# Fitting an antibody Fv to an SCP2 domain-containing protein

An isoleucine on a target strand sits where the antibody's heavy and light chains meet, in a site rich in charged side chains. The target is an SCP2 domain-containing protein from Lacibacter, possibly a single domain of it. None of these antibodies has been made or assayed; their structures and binding effects are predictions.

Target sequence: MNNIRLNNTLSFSVEPYNGKLRFVVYENSKEYVCRIERKKAMETFLIADTASIFKGRLQLHKYNNEIAVEVKGEIVGNILLSSFKKMLSTS

Starting Fv: VH: QVQLQQSAAELARPGASVKMSCKASGYTFTDYFMHWVKQRPGQGLEWIGYIDPEEGDTEYNQNFKDKTTLTADKSSSTAYMQLNSLTSEDSAVYYCARMLSLRILDYWGQGTLVTVSA VL: DIVLTQSPASLAVSLGQRATISCRASESLTLYNLRLLNWFQQTPGQPPKLLIYGASNLQSGVPARFSGSGSGTDFSLNIHPMEEDDTAMYFCQQGRKRPLTFGGGTKLEIK

A model of the two together, with the target as the first chain:
Amino acid sequence: MNNIRLNNTLSFSVEPYNGKLRFVVYENSKEYVCRIERKKAMETFLIADTASIFKGRLQLHKYNNEIAVEVKGEIVGNILLSSFKKMLSTS
Amino acid sequence: QVQLQQSAAELARPGASVKMSCKASGYTFTDYFMHWVKQRPGQGLEWIGYIDPEEGDTEYNQNFKDKTTLTADKSSSTAYMQLNSLTSEDSAVYYCARMLSLRILDYWGQGTLVTVSA
Amino acid sequence: DIVLTQSPASLAVSLGQRATISCRASESLTLYNLRLLNWFQQTPGQPPKLLIYGASNLQSGVPARFSGSGSGTDFSLNIHPMEEDDTAMYFCQQGRKRPLTFGGGTKLEIK
């Protein structure tokens, strides 16, 4: 599974799921939080210079070319926008 | 519209406990963490902690860990805070506040006044 | 804990003039590209009201005469032009680290 490391214990993955996408944070090898969204909804998120998606326990906050990952009220790491786009395109 | 309606003022004696409520409306209660903040008269704001109403997980300011208990009831969209072993230092207004994200407290309840007197 | 120091503690400003309130943090409030500093207004007998989030973003429904700026450890709230309804206490708040902390407040009045 192609994961992006967020910190020492958490990683982030985008996975296909019944024609939608699963956005998953793993703690080591175990699923910790997830969100499911349609590919079309991600287009709006990708276009804006600043945007946020999801609510509550897993949120993604895009600012320019980076995405901060918020898990259970904590910012646990960031993802380069280019890396995120690659994950979307291969899913 | 988002609204947080808090329970009525409390008058309590030292050593007692009080439990106050914060009823949410106008949004999906389980989508947002609920924070609690203390304000003593003429003083600043002090963060107490928060609850994730979806799973019941809590985080506390260490200064309030032994003083407070945060709970939530999904079916009534209501968050609760209980204060134990009251002293005069606990006399204050207590606010609930919704966290939008990134520790941004975007909507606040009207506050519940707690007065502790012998 | 991150300490937020507001200055001045009290400020009187003539109608139509500019009010500037500063908030200084004991540690940087920047995480990645996020500035985790918010501003609140509180009138007597009312709860705090969010004005500015992320240092410079205006909350919905807040008049454009309010603005925020700053980065790292130094932040400012600016009110121009000053109006009678702006008489209140103003607080900064950091979201960078637990516990969340607030500045000590600035009392703003009409001169």
């Amino acid at each position: 599974m192609n994961n992006i490391r967020l910190n020492n214990t958490l990683s982030f993955s985008v996975e296909p799921y019944n024609g939608k996408l699963r956005f998953v944070v793993y703690e080591n090898s175990k699923e910790y939080v997830c969100r499911i969204e349609r590919k079309k909804a991600m287009e709006t998120f990708l276009i804006a210079d600043t945007a946020s998606i999801f609510k509550g326990r897993l949120q993604l906050h895009k600012y320019n070319n980076e995405i901060a990952v918020e898990v259970k009220g904590e910012i646990v790491g960031n993802i380069l926008l280019s890396s995120f786009k690659k994950m979307l395109s291969t899913s | 519209q988002v609204q947080l309606q808090q329970s009525a003022a409390e008058l309590a004696r030292p050593g007692a406990s009080v439990k106050m409520s914060c009823k949410a409306s106008g949004y999906t209660f389980t989508d947002y963490f609920m924070h609690w903040v203390k304000q003593r008269p003429g003083q600043g704001l002090e963060w107490i902690g928060y609850i994730d109403p979806e799973e019941g997980d809590t985080e506390y300011n260490q200064n309030f860990k032994d003083k407070t208990t945060l709970t939530a009831d999904k079916s009534s969209s209501t968050a609760y805070m209980q204060l134990n072993s009251l002293t005069s230092e606990d006399s204050a207004v207590y606010y609930c506040a919704r966290m939008l994200s990134l520790r941004i407290l975007d909507y606040w309840g009207q506050g519940t006044l707690v007065t502790v007197s012998a | 804990d991150i300490v937020l120091t507001q200055s001045p503690a009290s400020l009187a400003v003539s109608l139509g003039q500019r009010a500037t309130i500063s908030c200084r943090a004991s540690e940087s409030l920047t995480l990645y590209n996020l500035r985790l500093l918010n501003w609140f207004q509180q009138t007597p007998g009312q709860p705090p009201k969010l004005l500015i989030y992320g240092a410079s973003n205006l909350q919905s429904g807040v008049p454009a005469r309010f603005s925020g700026s700053g980065s790292g450890t130094d932040f400012s709230l600016n009110i121009h032009p000053m109006e009678e309804d702006d008489t209140a206490m103003y607080f900064c708040q950091q979201g960078r680290k637990r516990p969340l902390t607030f500045g000590g407040g600035t009392k703003l009045e009409i001169k």

Numbering runs sequentially along each chain. Antibody residues are marked VH or VL, and unmarked ones, such as that isoleucine, Ile75, belong to the target. Each mutant is built on the current lead, the best design so far, and compared with it.

## Around Ile75 and Glu74

What happens with isoleucine in place of VL Leu31 and glycine in place of VL Asn33? The leucine rests on Ile75, while the asparagine lies against Tyr63 and hydrogen-bonds to Glu66. Predicted binding is improved, and this mutant becomes the current lead. Isoleucine keeps the Ile75 contact, glycine only grazes Tyr63, and CDR-H3 gains packing against Glu70 and Gly73. The Fv may settle more closely, though neither mutation can be credited alone.

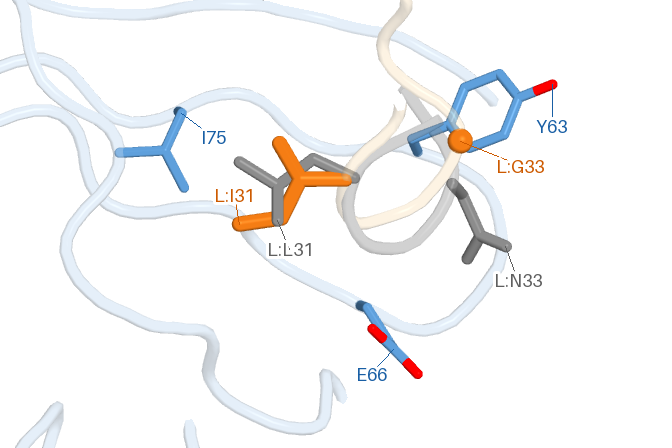
Isoleucine in place of VL Leu31 and glycine in place of VL Asn33, with old side chains gray, new ones orange, and target Tyr63, Glu66 and Ile75 blue. Throughout, dashed lines are the polar contacts of just the one model drawn; the text goes by what most predictions agree on, which may be fewer bonds.

What about alanine in place of VH Phe33 and leucine in place of VH Arg103? The phenylalanine covers Gly56, Arg57 and Lys72; the arginine bonds to the Gly73 backbone and forms a salt bridge with Glu74. Predicted binding is greatly reduced, and no reliable bound arrangement emerges. Lost ring packing, lost polar contacts or both could be responsible.

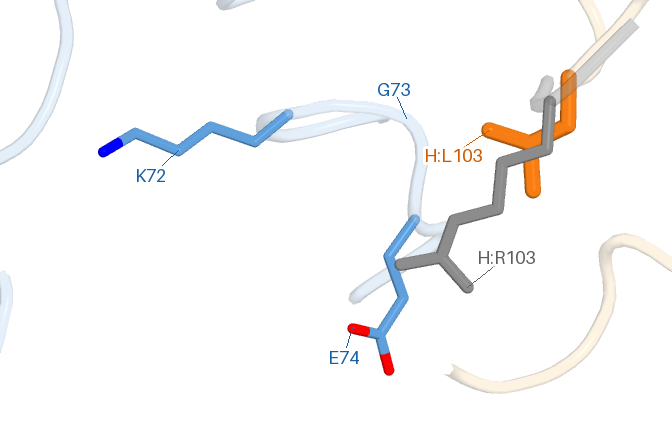
Leucine in place of VH Arg103, overlaid on the earlier pose beside Lys72, Gly73 and Glu74.

How does phenylalanine in place of VH Arg103 fare alongside arginine in place of VL Tyr32? The original arginine engages Gly73 and Glu74, and the tyrosine spans Ala68, Ile75, Gly77 and Asn78. The pair is expected to hurt. The Fv docks differently, with VH Phe103 against Glu70 and Ile75 and VL Arg32 bonded to the Arg5 backbone. A flexible, charged side chain may be a poor substitute for a ring lying on a strand.

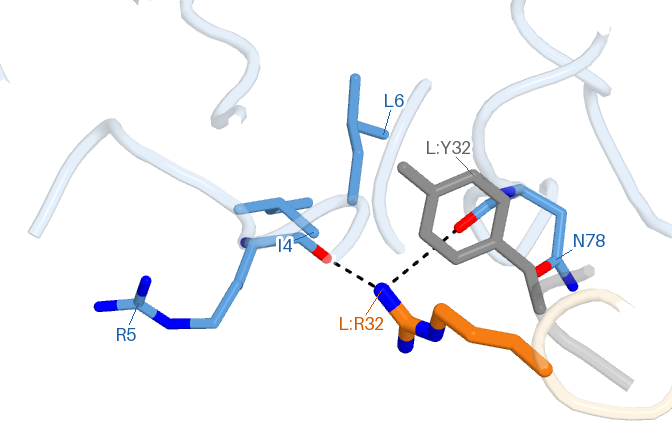
Arginine in place of VL Tyr32 near Ile4, Arg5, Leu6 and Asn78, with the old binder overlaid on the new pose.

And tryptophan in place of VL Tyr32, on that same patch? Predicted binding is reduced. Tryptophan keeps Ile75, Gly77 and Asn78 and hydrogen-bonds to the last, but loses Ala68. Elsewhere, VH Glu54 loses its salt bridge to Arg35 and CDR-H3 loses some packing, suggesting that the larger ring nudges the whole Fv.

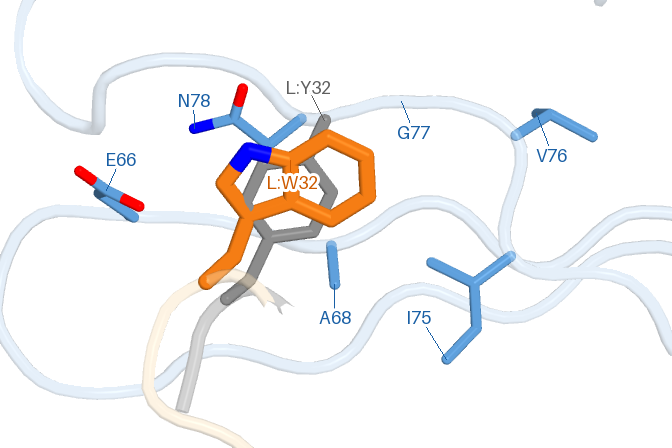
Tryptophan in place of VL Tyr32, near Ala68, Ile75, Gly77 and Asn78.

## The Lys55 to Arg57 loop and its surroundings

What follows from glutamate in place of VH Phe33, tryptophan in place of VH Glu54 and tryptophan in place of VL Gly33? The phenylalanine contacts Gly56, Arg57 and Lys72, VH Glu54 pairs with Arg35 and Arg57, and the glycine skims Tyr63. This combination is expected to hurt badly, with no dependable docking. Packing, charge and bulk all change together, so the cause cannot be singled out.

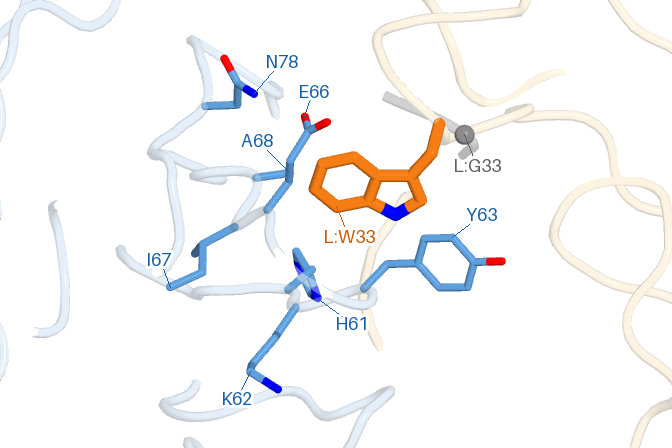
Tryptophan in place of VL Gly33, near His61, Tyr63, Glu66 and Ala68.

What does asparagine in place of VH Asp52 do? The aspartate makes only slight contact with Arg57. Predicted binding is sharply reduced, and the complex can no longer be placed with confidence. Since the two side chains are similar in shape, the negative charge near Arg57 probably matters, although a role in shaping CDR-H2 is also possible.

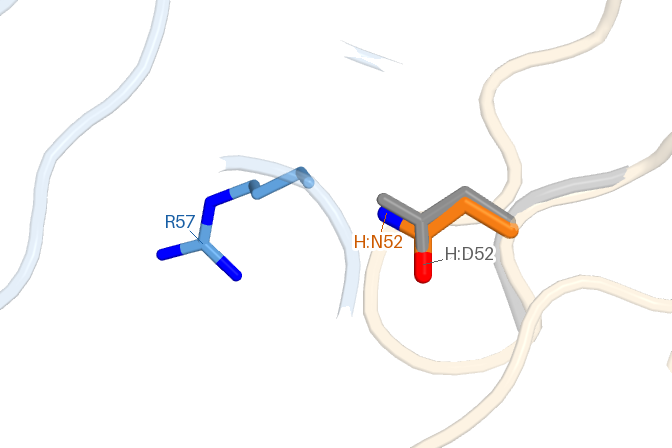
Asparagine in place of VH Asp52, overlaid on the earlier pose beside Arg57.

What comes of histidine in place of both VH Tyr32 and VH Phe33, plus alanine in place of VH Leu102? The tyrosine brushes Lys55, and the phenylalanine covers Gly56, Arg57 and Lys72. The leucine nestles among His61, Glu70 and Ile75, its backbone bonded to Glu70. Predicted binding is much reduced, leaving no trustworthy model. Lost hydrophobic packing is a plausible contributor.

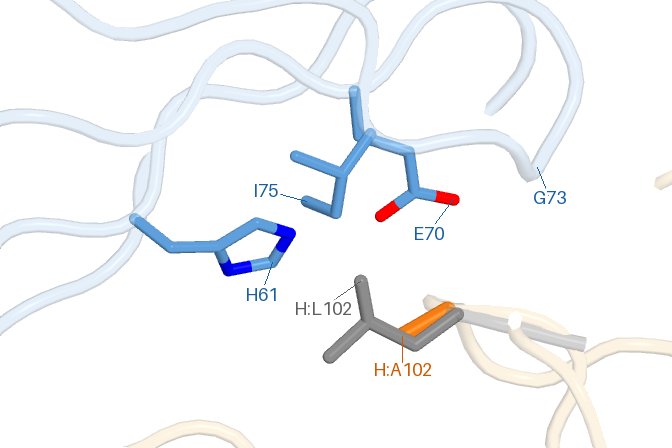
Alanine in place of VH Leu102, overlaid on the earlier pose among His61, Glu70, Gly73 and Ile75.

How about isoleucine in place of VH Tyr32 alone? In the current lead this tyrosine just reaches Lys55. The mutation is expected to hurt severely, and the docking becomes uncertain. So light a contact hardly explains this; the ring may support CDR-H1, or its hydrogen bond to Lys55, seen in the starting design, may still count.

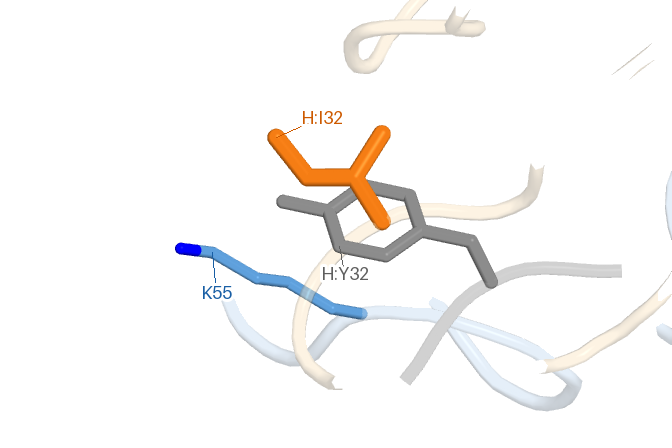
Isoleucine in place of VH Tyr32, beside Lys55.

What is the effect of leucine in place of VL Gly95, over in CDR-L3? The glycine has no consistent contact with the target. Predicted binding is greatly reduced, with no convincing complex. Target contacts offer no explanation, but the antibody itself may lack room for a side chain here.

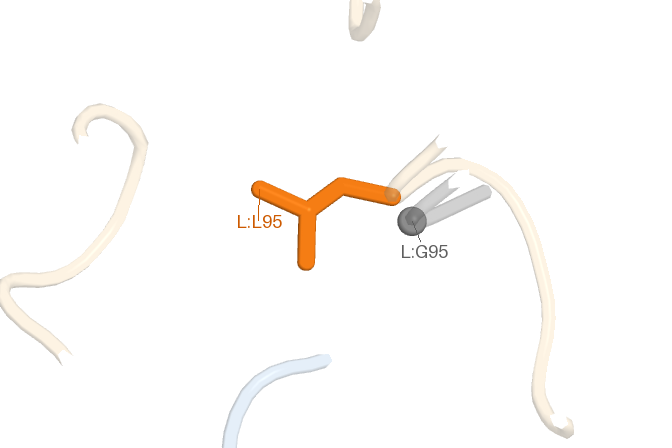
Leucine in place of VL Gly95, with no target residue near enough to show.

What changes with aspartate in place of VH Glu55? The glutamate lies along Arg57 and forms a salt bridge with it. Predicted binding is essentially unchanged, so the current lead keeps glutamate. Aspartate gives up the packing but retains the salt bridge, which suggests that charge matters more than length.

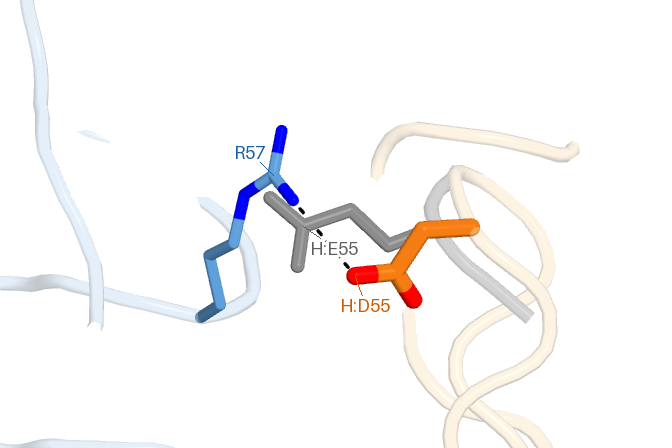
Aspartate in place of VH Glu55, beside Arg57.

## The strand face around His61

How does the Fv respond to alanine in place of VH Phe33, arginine in place of VH Ser101 and phenylalanine in place of VL Leu34? VH Phe33 sits on Gly56, Arg57 and Lys72. The serine lightly meets Gln59, His61 and Glu70, and the leucine grazes Ala68 and Ile75. Together they are expected to hurt greatly, and no clear binding mode appears. Removal of the VH ring is a suspect, though it is not isolated here.

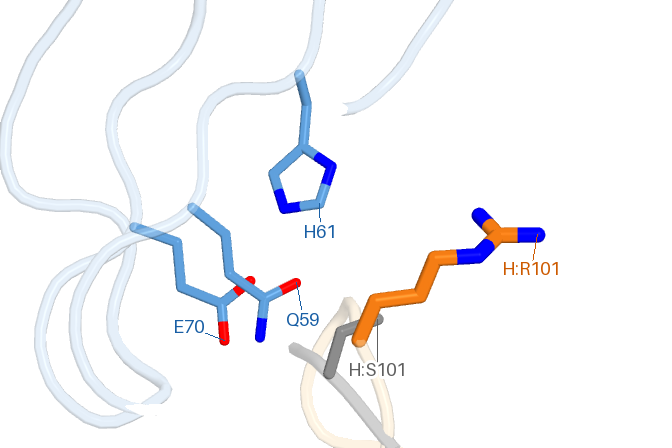
Arginine in place of VH Ser101, overlaid on the earlier pose near Gln59, His61 and Glu70.

What about tryptophan in place of VH Leu102? The leucine sits between His61, Glu70 and Ile75. Predicted binding is strongly reduced, without a credible docked structure. The space probably cannot take a double ring, and crowding could also disturb the backbone hydrogen bond to Glu70.

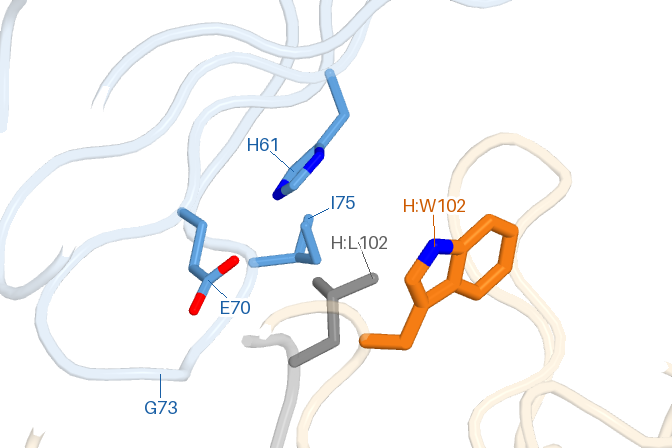
Tryptophan in place of VH Leu102, overlaid on the earlier pose among His61, Glu70, Gly73 and Ile75.

What does phenylalanine in place of VL Leu34 do by itself? The leucine scarcely reaches Ala68 and Ile75. Predicted binding is greatly improved, making this the current lead. The ring lies against His61, Tyr63, Ala68 and Ile75, apparently filling space that leucine leaves open, although VH Arg103 loses its hydrogen bond to Gly73. The earlier triple mutant therefore probably suffers from its VH mutations.

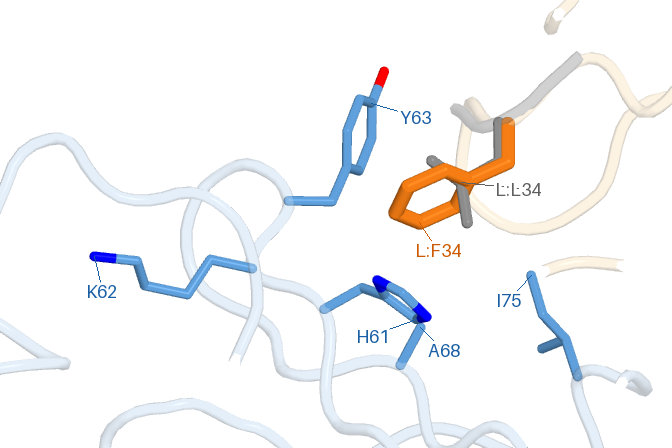
Phenylalanine in place of VL Leu34, near His61, Tyr63, Ala68 and Ile75.

## The turn from Lys72 to Glu74

What results from glutamine in place of VH Arg103, arginine in place of VL Lys97 and valine in place of VL Leu100? VH Arg103 contacts Gly73 and pairs with Glu74, while neither VL residue touches the target steadily. The set is expected to help, and all three mutations join the current lead. Glutamine stays against Gly73, VL Arg97 brushes Glu74, and valine makes no lasting contact. The unmutated VL Arg98 gains a hydrogen bond to the Lys72 backbone, another from its own backbone to Glu74, and packing against Glu74. That closer fit may outweigh the lost salt bridge, whichever mutation brings it about.

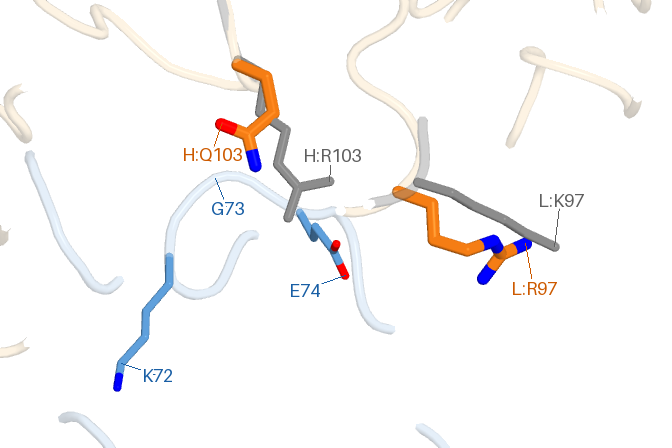
Glutamine in place of VH Arg103 and arginine in place of VL Lys97, beside Lys72, Gly73 and Glu74.

How do glycine in place of VH Glu54, threonine in place of VH Ser101 and lysine in place of VL Arg98 combine? The glutamate pairs with Arg35 and Arg57, the serine skims Gln59, His61 and Glu70, and the arginine holds Lys72 and Glu74. Predicted binding is about unchanged, and the current lead stands. Glycine loses the glutamate's salt bridges, and lysine keeps the hydrogen bonds but not the Glu74 salt bridge or packing. Threonine's new hydrogen bonds to Gln59 and Glu70 may compensate.

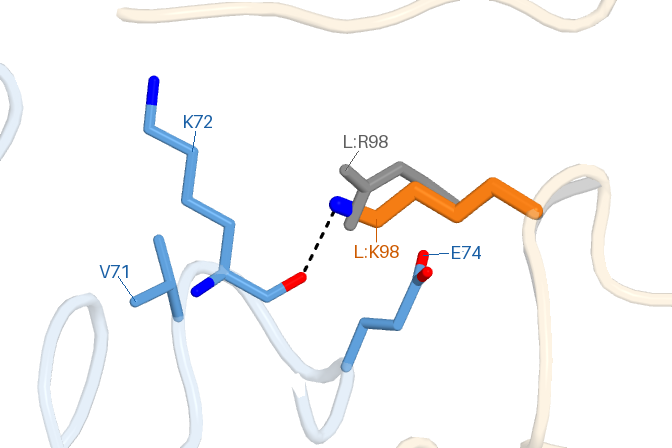
Lysine in place of VL Arg98, near Val71, Lys72 and Glu74.

What if lysine in place of VL Arg98 comes with alanine in place of VH Phe33 and leucine in place of VH Gln103? The arginine engages Lys72 and Glu74, the phenylalanine Gly56, Arg57 and Lys72, and the glutamine Gly73. Predicted binding is greatly reduced, and the bound arrangement is unresolved. Because lysine is tolerated in the preceding mutant, the VH mutations are the likelier cause.

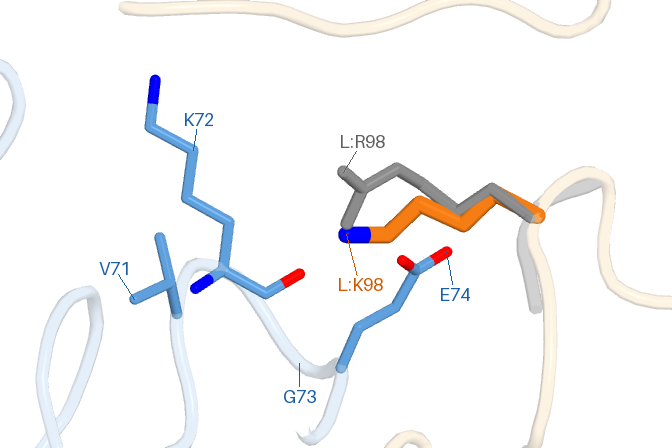
Lysine in place of VL Arg98, overlaid on the earlier pose near Val71, Lys72, Gly73 and Glu74.

## The whole interface

The best design carries the new residues VL Ile31, VL Gly33, VL Phe34, VL Arg97, VL Val100 and VH Gln103. Its predicted binding is greatly improved over the start, and its interface is modelled with confidence.

Final Fv: VH: QVQLQQSAAELARPGASVKMSCKASGYTFTDYFMHWVKQRPGQGLEWIGYIDPEEGDTEYNQNFKDKTTLTADKSSSTAYMQLNSLTSEDSAVYYCARMLSLQILDYWGQGTLVTVSA VL: DIVLTQSPASLAVSLGQRATISCRASESLTIYGFRLLNWFQQTPGQPPKLLIYGASNLQSGVPARFSGSGSGTDFSLNIHPMEEDDTAMYFCQQGRRRPVTFGGGTKLEIK

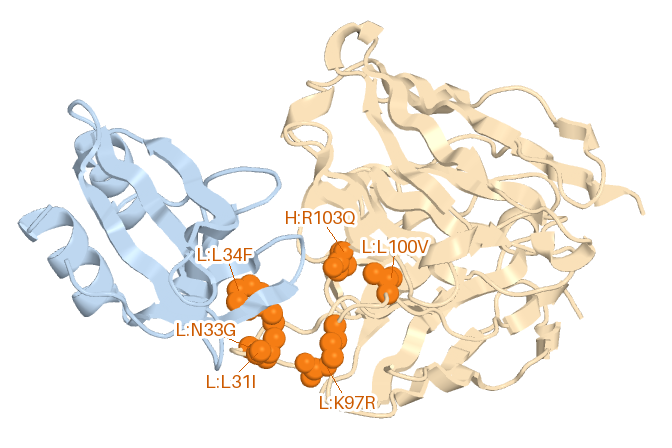
The final complex, with the target pale blue, the binder pale orange and side chains that differ from the start as orange spheres.

The predictions favor well-fitted hydrophobic side chains around Ile75: above all phenylalanine at VL 34, with tyrosine at VL 32, an aliphatic residue at VL 31 and leucine at VH 102. Near Lys55, Arg57 and Lys72, they favor VH Tyr32, VH Phe33 and an acidic CDR-H2, notably VH Asp52, with either acid serving at VH 55. At the turn, VL Arg98 supplies hydrogen bonds and a salt bridge, while VH 103 can be a neutral glutamine.

They disfavor tryptophan at VL 32 or VH 102, leucine at VL 95, isoleucine at VH 32 and asparagine at VH 52. Replacing VH Phe33 is also best avoided: every mutant lacking it has far weaker predicted binding, although each carries other mutations too.